# Reshaping a minibinder for glycine cleavage system H protein

How does a helical binder grip a surface that mixes nonpolar side chains, exposed backbone and acidic groups? Covering the nonpolar parts is favorable, but each polar group taken out of water needs a new partner. This is the problem posed by our site on glycine cleavage system H protein from Piscirickettsiaceae.

Target sequence: MEPNPDHLRYAPTHEWVSEDDSELTVGITEFAQDQLGDVVYVSLPQPGAQFAAGDVCMFVESVKSASDIHMPVSGTILAVNTELEDSPELINQDAFGDGWIFKVAPDDDASLESLMDSFGYDASLDE

Starting 80-residue minibinder: PRLTVREALEIGAELGIKDREGFIRAYRELGVPEEAARSLAMAALQLLKAPDTPENREFFERQLERIFRRYEEAVERERQ

The predicted pose of the binder on its target:
């Protein structure tokens, strides 16, 4: 299993978040893609859409199940990885890299404090 | 059945639909198969939460086409 990168933040619902200045990048973890199996469809979120933290903003469908993906912080969808329209398997192949799903502009009052670091997330998986 | 972009957007406004389950029900009543209705409902909810711009409509149109293409291919396989 690939290690969870130390520079990312994590939700208990298995989304990862990378922060770069005023922009967040979101995907699902190696653990999540492994639980899902072979991804066949991604319901990419609508650019410009506004979601509150914890809202279901999209879903991913695999050969065996579907999983809702939650907005990690309150914010607006800035962009999506359109490669996933024809190559959803990137989520399986490179969950933390080319498998990124969407980018978020967080609301002014949004907080990353509810998200875990890699140590906390790793501990949550051992439970 | 295939919906136009206008029809997919208008049903939400006409019926005051604001949640995923409402869109699923509405699309199913129009004859959309369950799996396609679930995908359409998510796309419709997402678009409802975005500003009404030509760019956002174009993105929605592309998603609508992806959804129907996927399910048309599945239906055709079953018929053969």
């Amino acid at each position: 299993m690939e290690p969870n990168p130390d520079h990312l933040r994590y939700a208990p619902t298995h989304e990862w978040v990378s922060e770069d200045d005023s922009e967040l990048t979101v995907g699902i973890t190696e653990f999540a893609q492994d639980q899902l199996g072979d991804v066949v469809y991604v319901s990419l979120p609508q650019p410009g859409a506004q979601f509150a933290a914890g809202d279901v903003c999209m879903f991913v469908e695999s050969v065996k199940s579907a999983s809702d993906i939650h907005m990690p912080v309150s914010g607006t969808i800035l962009a999506v990885n359109t490669e996933l329209e024809d190559s959803p398997e990137l989520i399986n192949q490179d969950a933390f890299g080319d498998g990124w799903i969407f980018k978020v502009a967080p609301d002014d009052d949004a907080s990353l404090e509810s998200l875990m670091d890699s140590f906390g997330y790793d501990a949550s998986l051992d439970e | 059945p295939r919906l136009t972009v206008r029809e997919a957007l208008e049903i939400g406004a006409e019926l005051g639909i604001k949640d995923r389950e409402g869109f699923i029900r509405a699309y199913r009543e129009l004859g959309v198969p369950e799996e396609a209705a679930r995908s359409l409902a998510m796309a419709a909810l997402q678009l409802l939460k975005a500003p009404d711009t030509p760019e956002n409509r174009e993105f929605f149109e592309r998603q609508l086409e992806r959804i129907f293409r996927r399910y048309e291919e599945a239906v055709e396989r079953e018929r053969q």

All structures and outcomes here are computed predictions, untested by experiment. Each mutant is compared with the parent, the best design so far.

## K49T

Is the K49T mutant predicted to be the better binder? No, it is predicted worse. Binder K49, in helix 3, rests against target A49 and F51 and shares a backbone hydrogen bond with target Q50. Threonine only grazes that strand, probably because it is too short to lie across it.

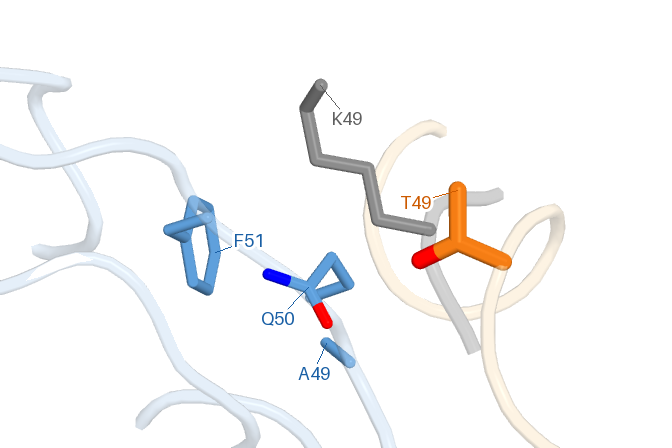
K49T near target A49, Q50 and F51, with the old side chain gray, the new one orange and target residues blue. In every panel, a dashed line is a polar contact in that particular model; a bond that most other predictions lack is treated as absent in the text.

## Q46F+F59H

Does Q46F+F59H compromise recognition of the target? Yes, predicted recognition suffers badly. Binder Q46, in helix 3, hydrogen-bonds to the backbone of target S43 and C57, while binder F59, in helix 4, covers target P45, Q46, P47 and V80. The mutant cannot be placed reliably, and either change could be responsible.

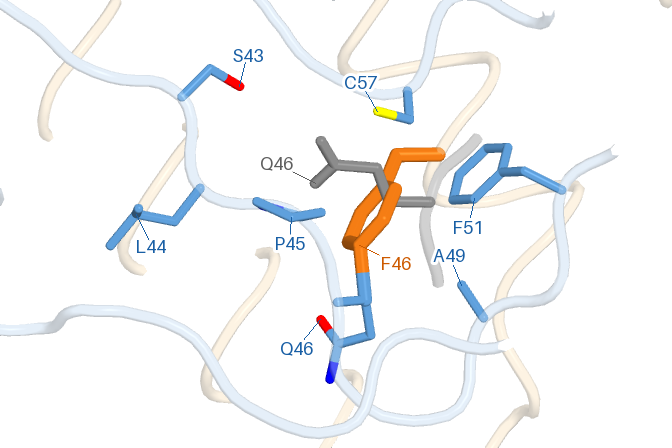
Q46F near target S43, P45, Q46 and C57.

## Q46W+R70I

Suppose we swap in Q46W+R70I: is that an upgrade? No, it is a large predicted downgrade, with no dependable binding geometry. Tryptophan cannot copy glutamine's amide bonding, and isoleucine cannot keep the salt bridge from R70, in binder helix 4, to target E61. Both losses may matter.

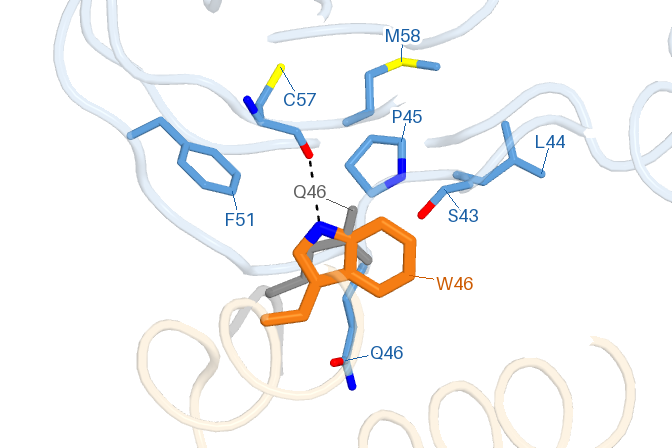
Q46W near target S43, P45, C57 and M58.

## K49Q+F59V

Does the K49Q+F59V mutant hold the target more tightly? Seemingly not; its predicted grip loosens greatly, and its placement is uncertain. Shorter side chains may weaken packing on both target F51 and the target's P45–P47 loop.

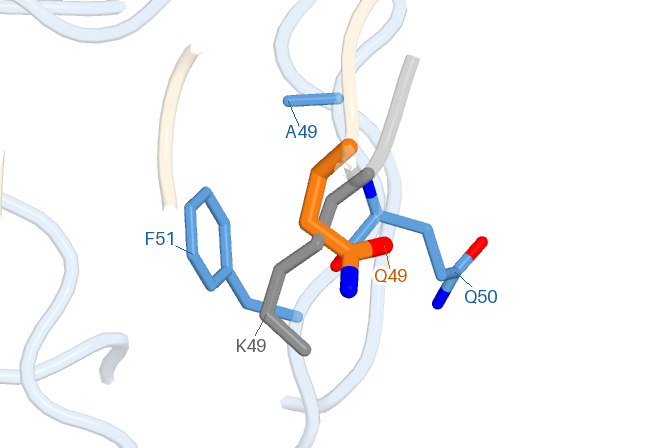
K49Q beside target A49, Q50 and F51.

## M42S

True or false: M42S favors binding? False; predicted binding is about the same, so the parent stays. Binder M42, in helix 3, lies against target M58 and F59, whereas serine finds no lasting partner. Binder Q46 gains contacts with target Q46 and F51, which may compensate.

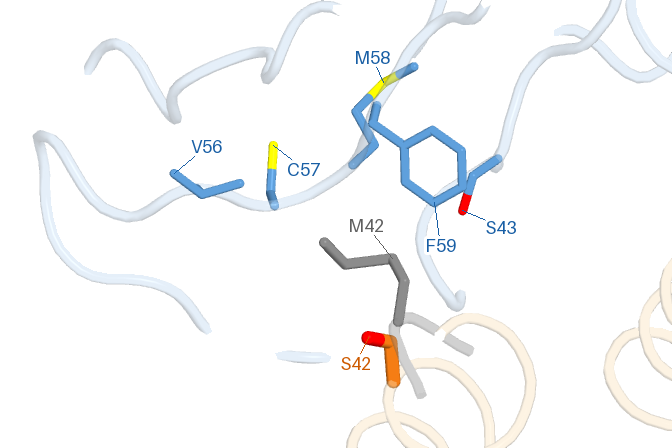
M42S facing target M58 and F59.

## S39H+N56S

How does S39H+N56S rate for binding? Beneficial, the prediction says, and this mutant becomes the parent. In helix 3, S39 hardly reaches target Y41 and F59; histidine packs against both and hydrogen-bonds to target E61. In helix 4, S56 keeps the backbone bond to target Q46 but loses asparagine's additional bond. Histidine looks the likelier contributor, though the changes arrive together.

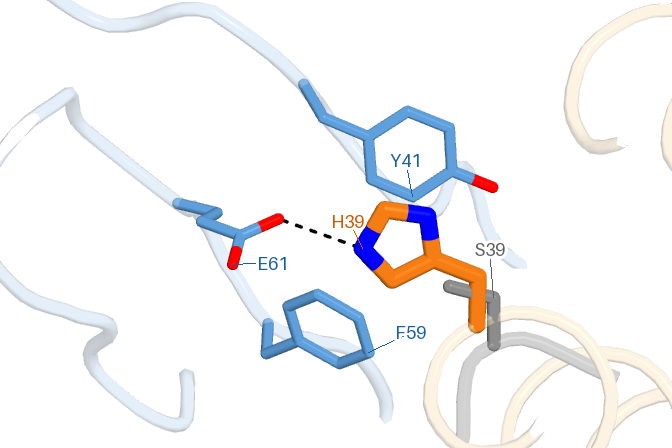
S39H beside target Y41, F59 and E61.

## M42R+I67V

Is M42R+I67V predicted to bind better? No, far worse, and no trustworthy complex emerges. Arginine brings charge to the nonpolar patch at target M58 and F59, while valine shortens a helix 4 side chain that touches target Y41. Either could do harm.

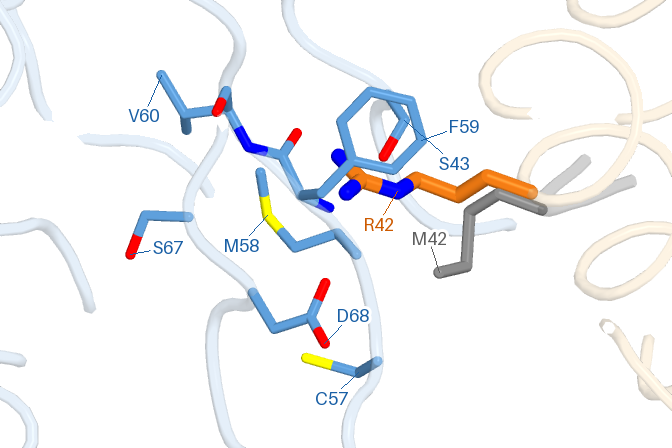
M42R, laid onto the parent's pose, near target M58, F59 and D68.

## H39I+F59R

Does H39I+F59R compromise recognition? Yes, severely, as modelled. Isoleucine still meets target Y41 and F59 but cannot bond to target E61. Arginine keeps target Q46 and P47 while losing P45 and V80, and binder R62 and Q63 lose their links to target E85.

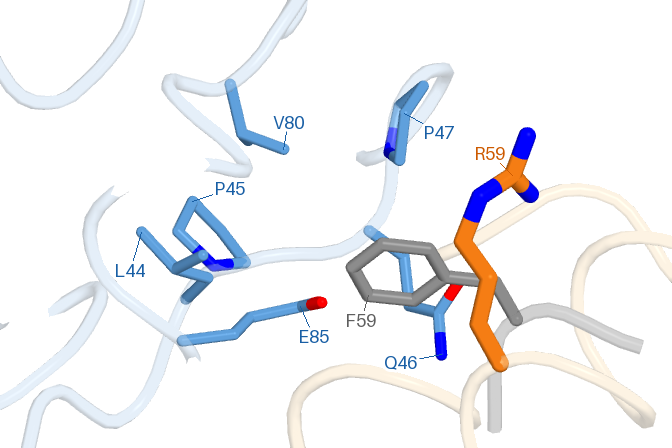
F59R near target P45, P47, V80 and E85.

## K49Y+S56K

Would swapping in K49Y+S56K be an upgrade? No, a steep downgrade is predicted. The changes put a bulky ring beside target A49 and F51 and a long, charged chain near target Q46. Without a reliable pose, the cause stays open.

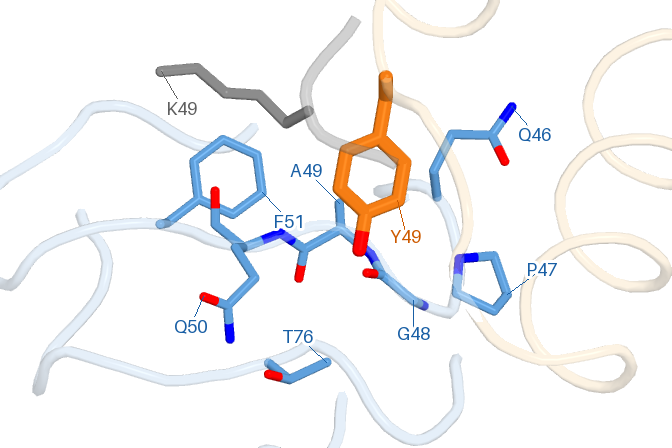
K49Y, laid onto the parent's pose, near target A49, Q50 and F51.

## H39I

Does H39I alone tighten the hold? Seemingly not; the computed grip loosens. Isoleucine loses target Y41 and the hydrogen bond to target E61, and merely brushes target F59. This suggests that histidine's flat, polar ring suits a spot where aromatic rings adjoin an acid.

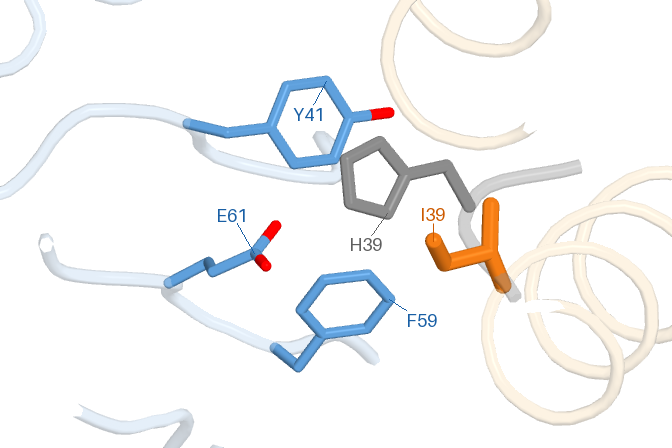
H39I beside target Y41, F59 and E61.

## M42F+R70W

Is it true that M42F+R70W favors binding? No, it is predicted to disfavor binding strongly. Phenylalanine adds contact with target V56, and tryptophan keeps target Y41 but drops this parent's bond to the target V40 backbone. Binder Q46 also loses target S43, and binder R20 its salt bridge to target D68. The extra bulk may displace polar partners.

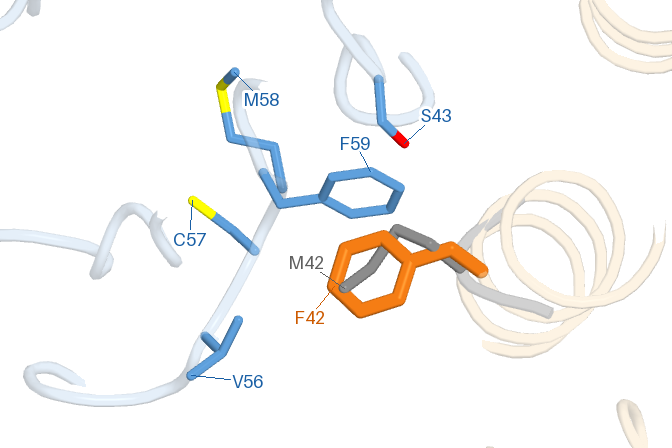
M42F near target V56, M58 and F59.

## Q46I

How should we rate Q46I? Very harmful to predicted binding. Isoleucine still touches target Q46, but its side chain cannot bond to the backbone of target S43 and C57. The backbone bond between binder K49 and target Q50 also disappears. This single change points to glutamine's amide as an anchor.

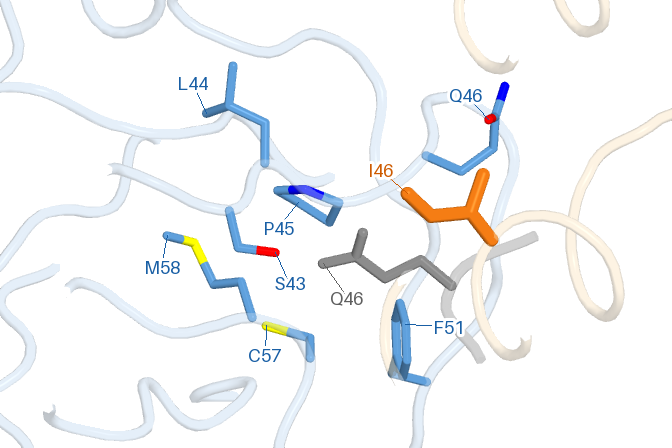
Q46I near target S43, Q46 and C57.

## R70Q

Is R70Q predicted to be the better binder? Yes, and it becomes the parent. Glutamine gives up arginine's contacts with target V40 and Y41 and bonds to the backbone of target E85. Binder R66 now leans on target Y41, and binder R69 forms a salt bridge with target D86, so the benefit may be spread along helix 4.

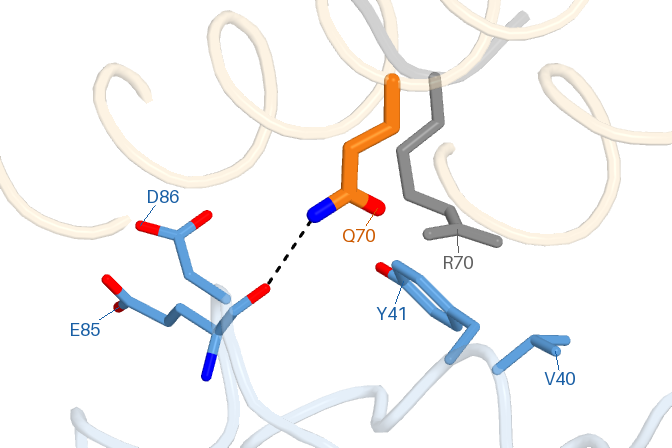
R70Q with target V40, Y41, E85 and D86.

## L47F+S56T

Does L47F+S56T compromise recognition? No, predicted recognition improves, and both changes carry forward. In helix 3, F47 only skims target Q46, as leucine does, and binder T56 keeps the backbone bond to that residue. Contacts from the binder's loop shift a little, but do not explain the gain.

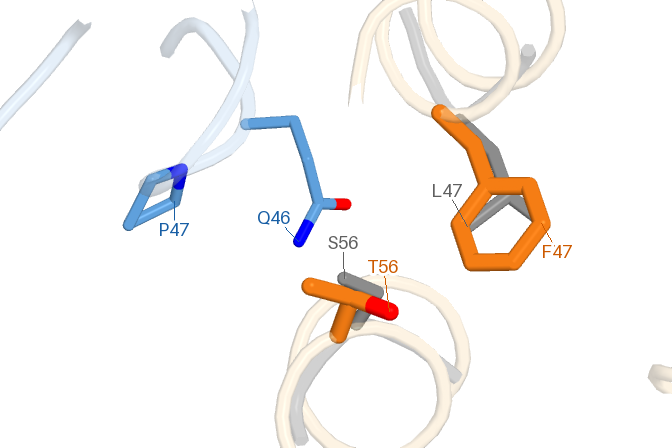
L47F and S56T near target Q46 and P47.

## L15Y+K49R

Suppose we introduce L15Y+K49R: does binding get an upgrade? No, the prediction is more of a wash, and the parent stays. Position 15, in helix 1, makes no persistent target contact either way. Arginine preserves lysine's contacts, adding a bond to the target Q50 backbone and a salt bridge to target D55, without evident net benefit.

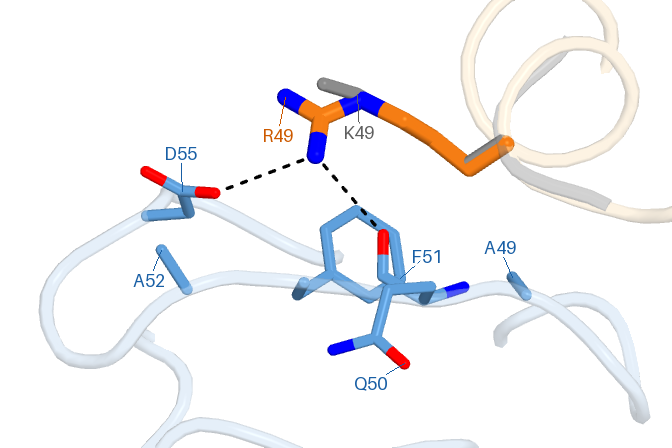
K49R near target Q50, F51 and D55.

## H39I in the current parent

Does H39I give a tighter hold in this background? Seemingly not; the predicted grip is far looser. Isoleucine retains packing on target Y41 and F59 here, yet lacks the bond to target E61. Nonpolar contact alone appears unable to replace histidine.

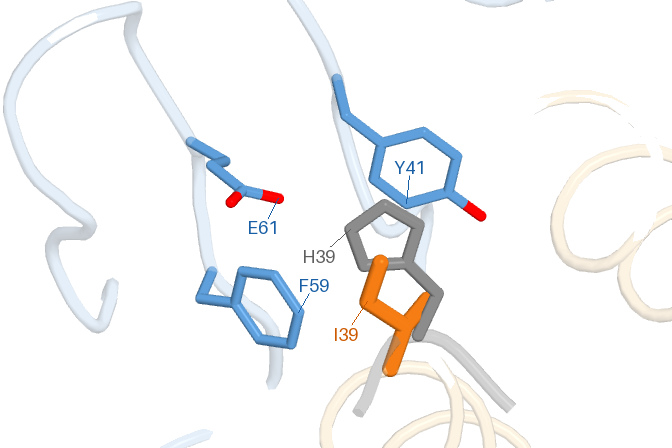
H39I with target Y41, F59 and E61.

## F59Y+R66E

True or false: F59Y+R66E favors binding? False; predicted binding is much worse. Tyrosine loses target P47 and V80, perhaps because its hydroxyl suits them poorly. Glutamate loses arginine's contacts with target Y41, V42 and E85, and may be repelled by that last, acidic residue. The two effects cannot be separated.

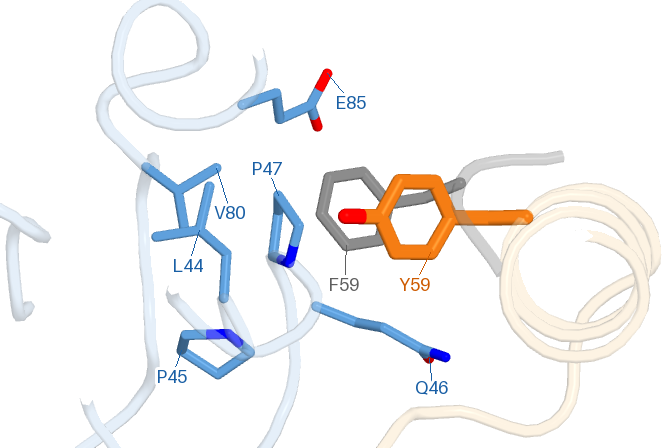
F59Y near target Q46, P47 and V80.

## What this target asks of a binder

The best design carries S39H+L47F+N56T+R70Q. It is predicted to bind far better than the start, with a confidently modelled interface.

Final sequence: PRLTVREALEIGAELGIKDREGFIRAYRELGVPEEAARHLAMAALQFLKAPDTPETREFFERQLERIFRQYEEAVERERQ

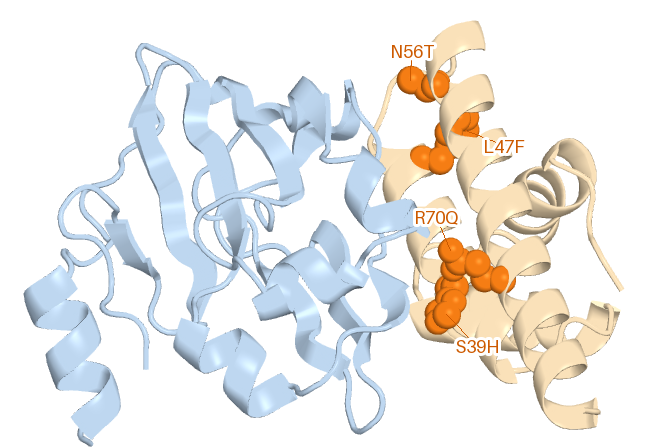
The final complex, with the target pale blue, the binder pale orange and side chains that differ from the start as orange spheres.

On binder helix 3, the predictions favor glutamine at 46 to satisfy target backbone, and histidine at 39 to meet target Y41, F59 and E61 together. Position 49 suits a long side chain, lysine or arginine, lying across target A49 and F51. Position 42 accepts methionine or serine.

On helix 4, they favor glutamine at 70, with nearby arginines facing target E85 and D86. Keeping binder F59 against target P47 and V80, and binder R66 against target Y41 and E85, looks prudent, though that evidence comes from paired changes. Binder F47 and T56 are favored as a pair.

The predictions argue against nonpolar replacements at binder positions 39 and 46 and against threonine at 49. Less certainly, they also disfavor added bulk or charge at 42 and an acid at 66.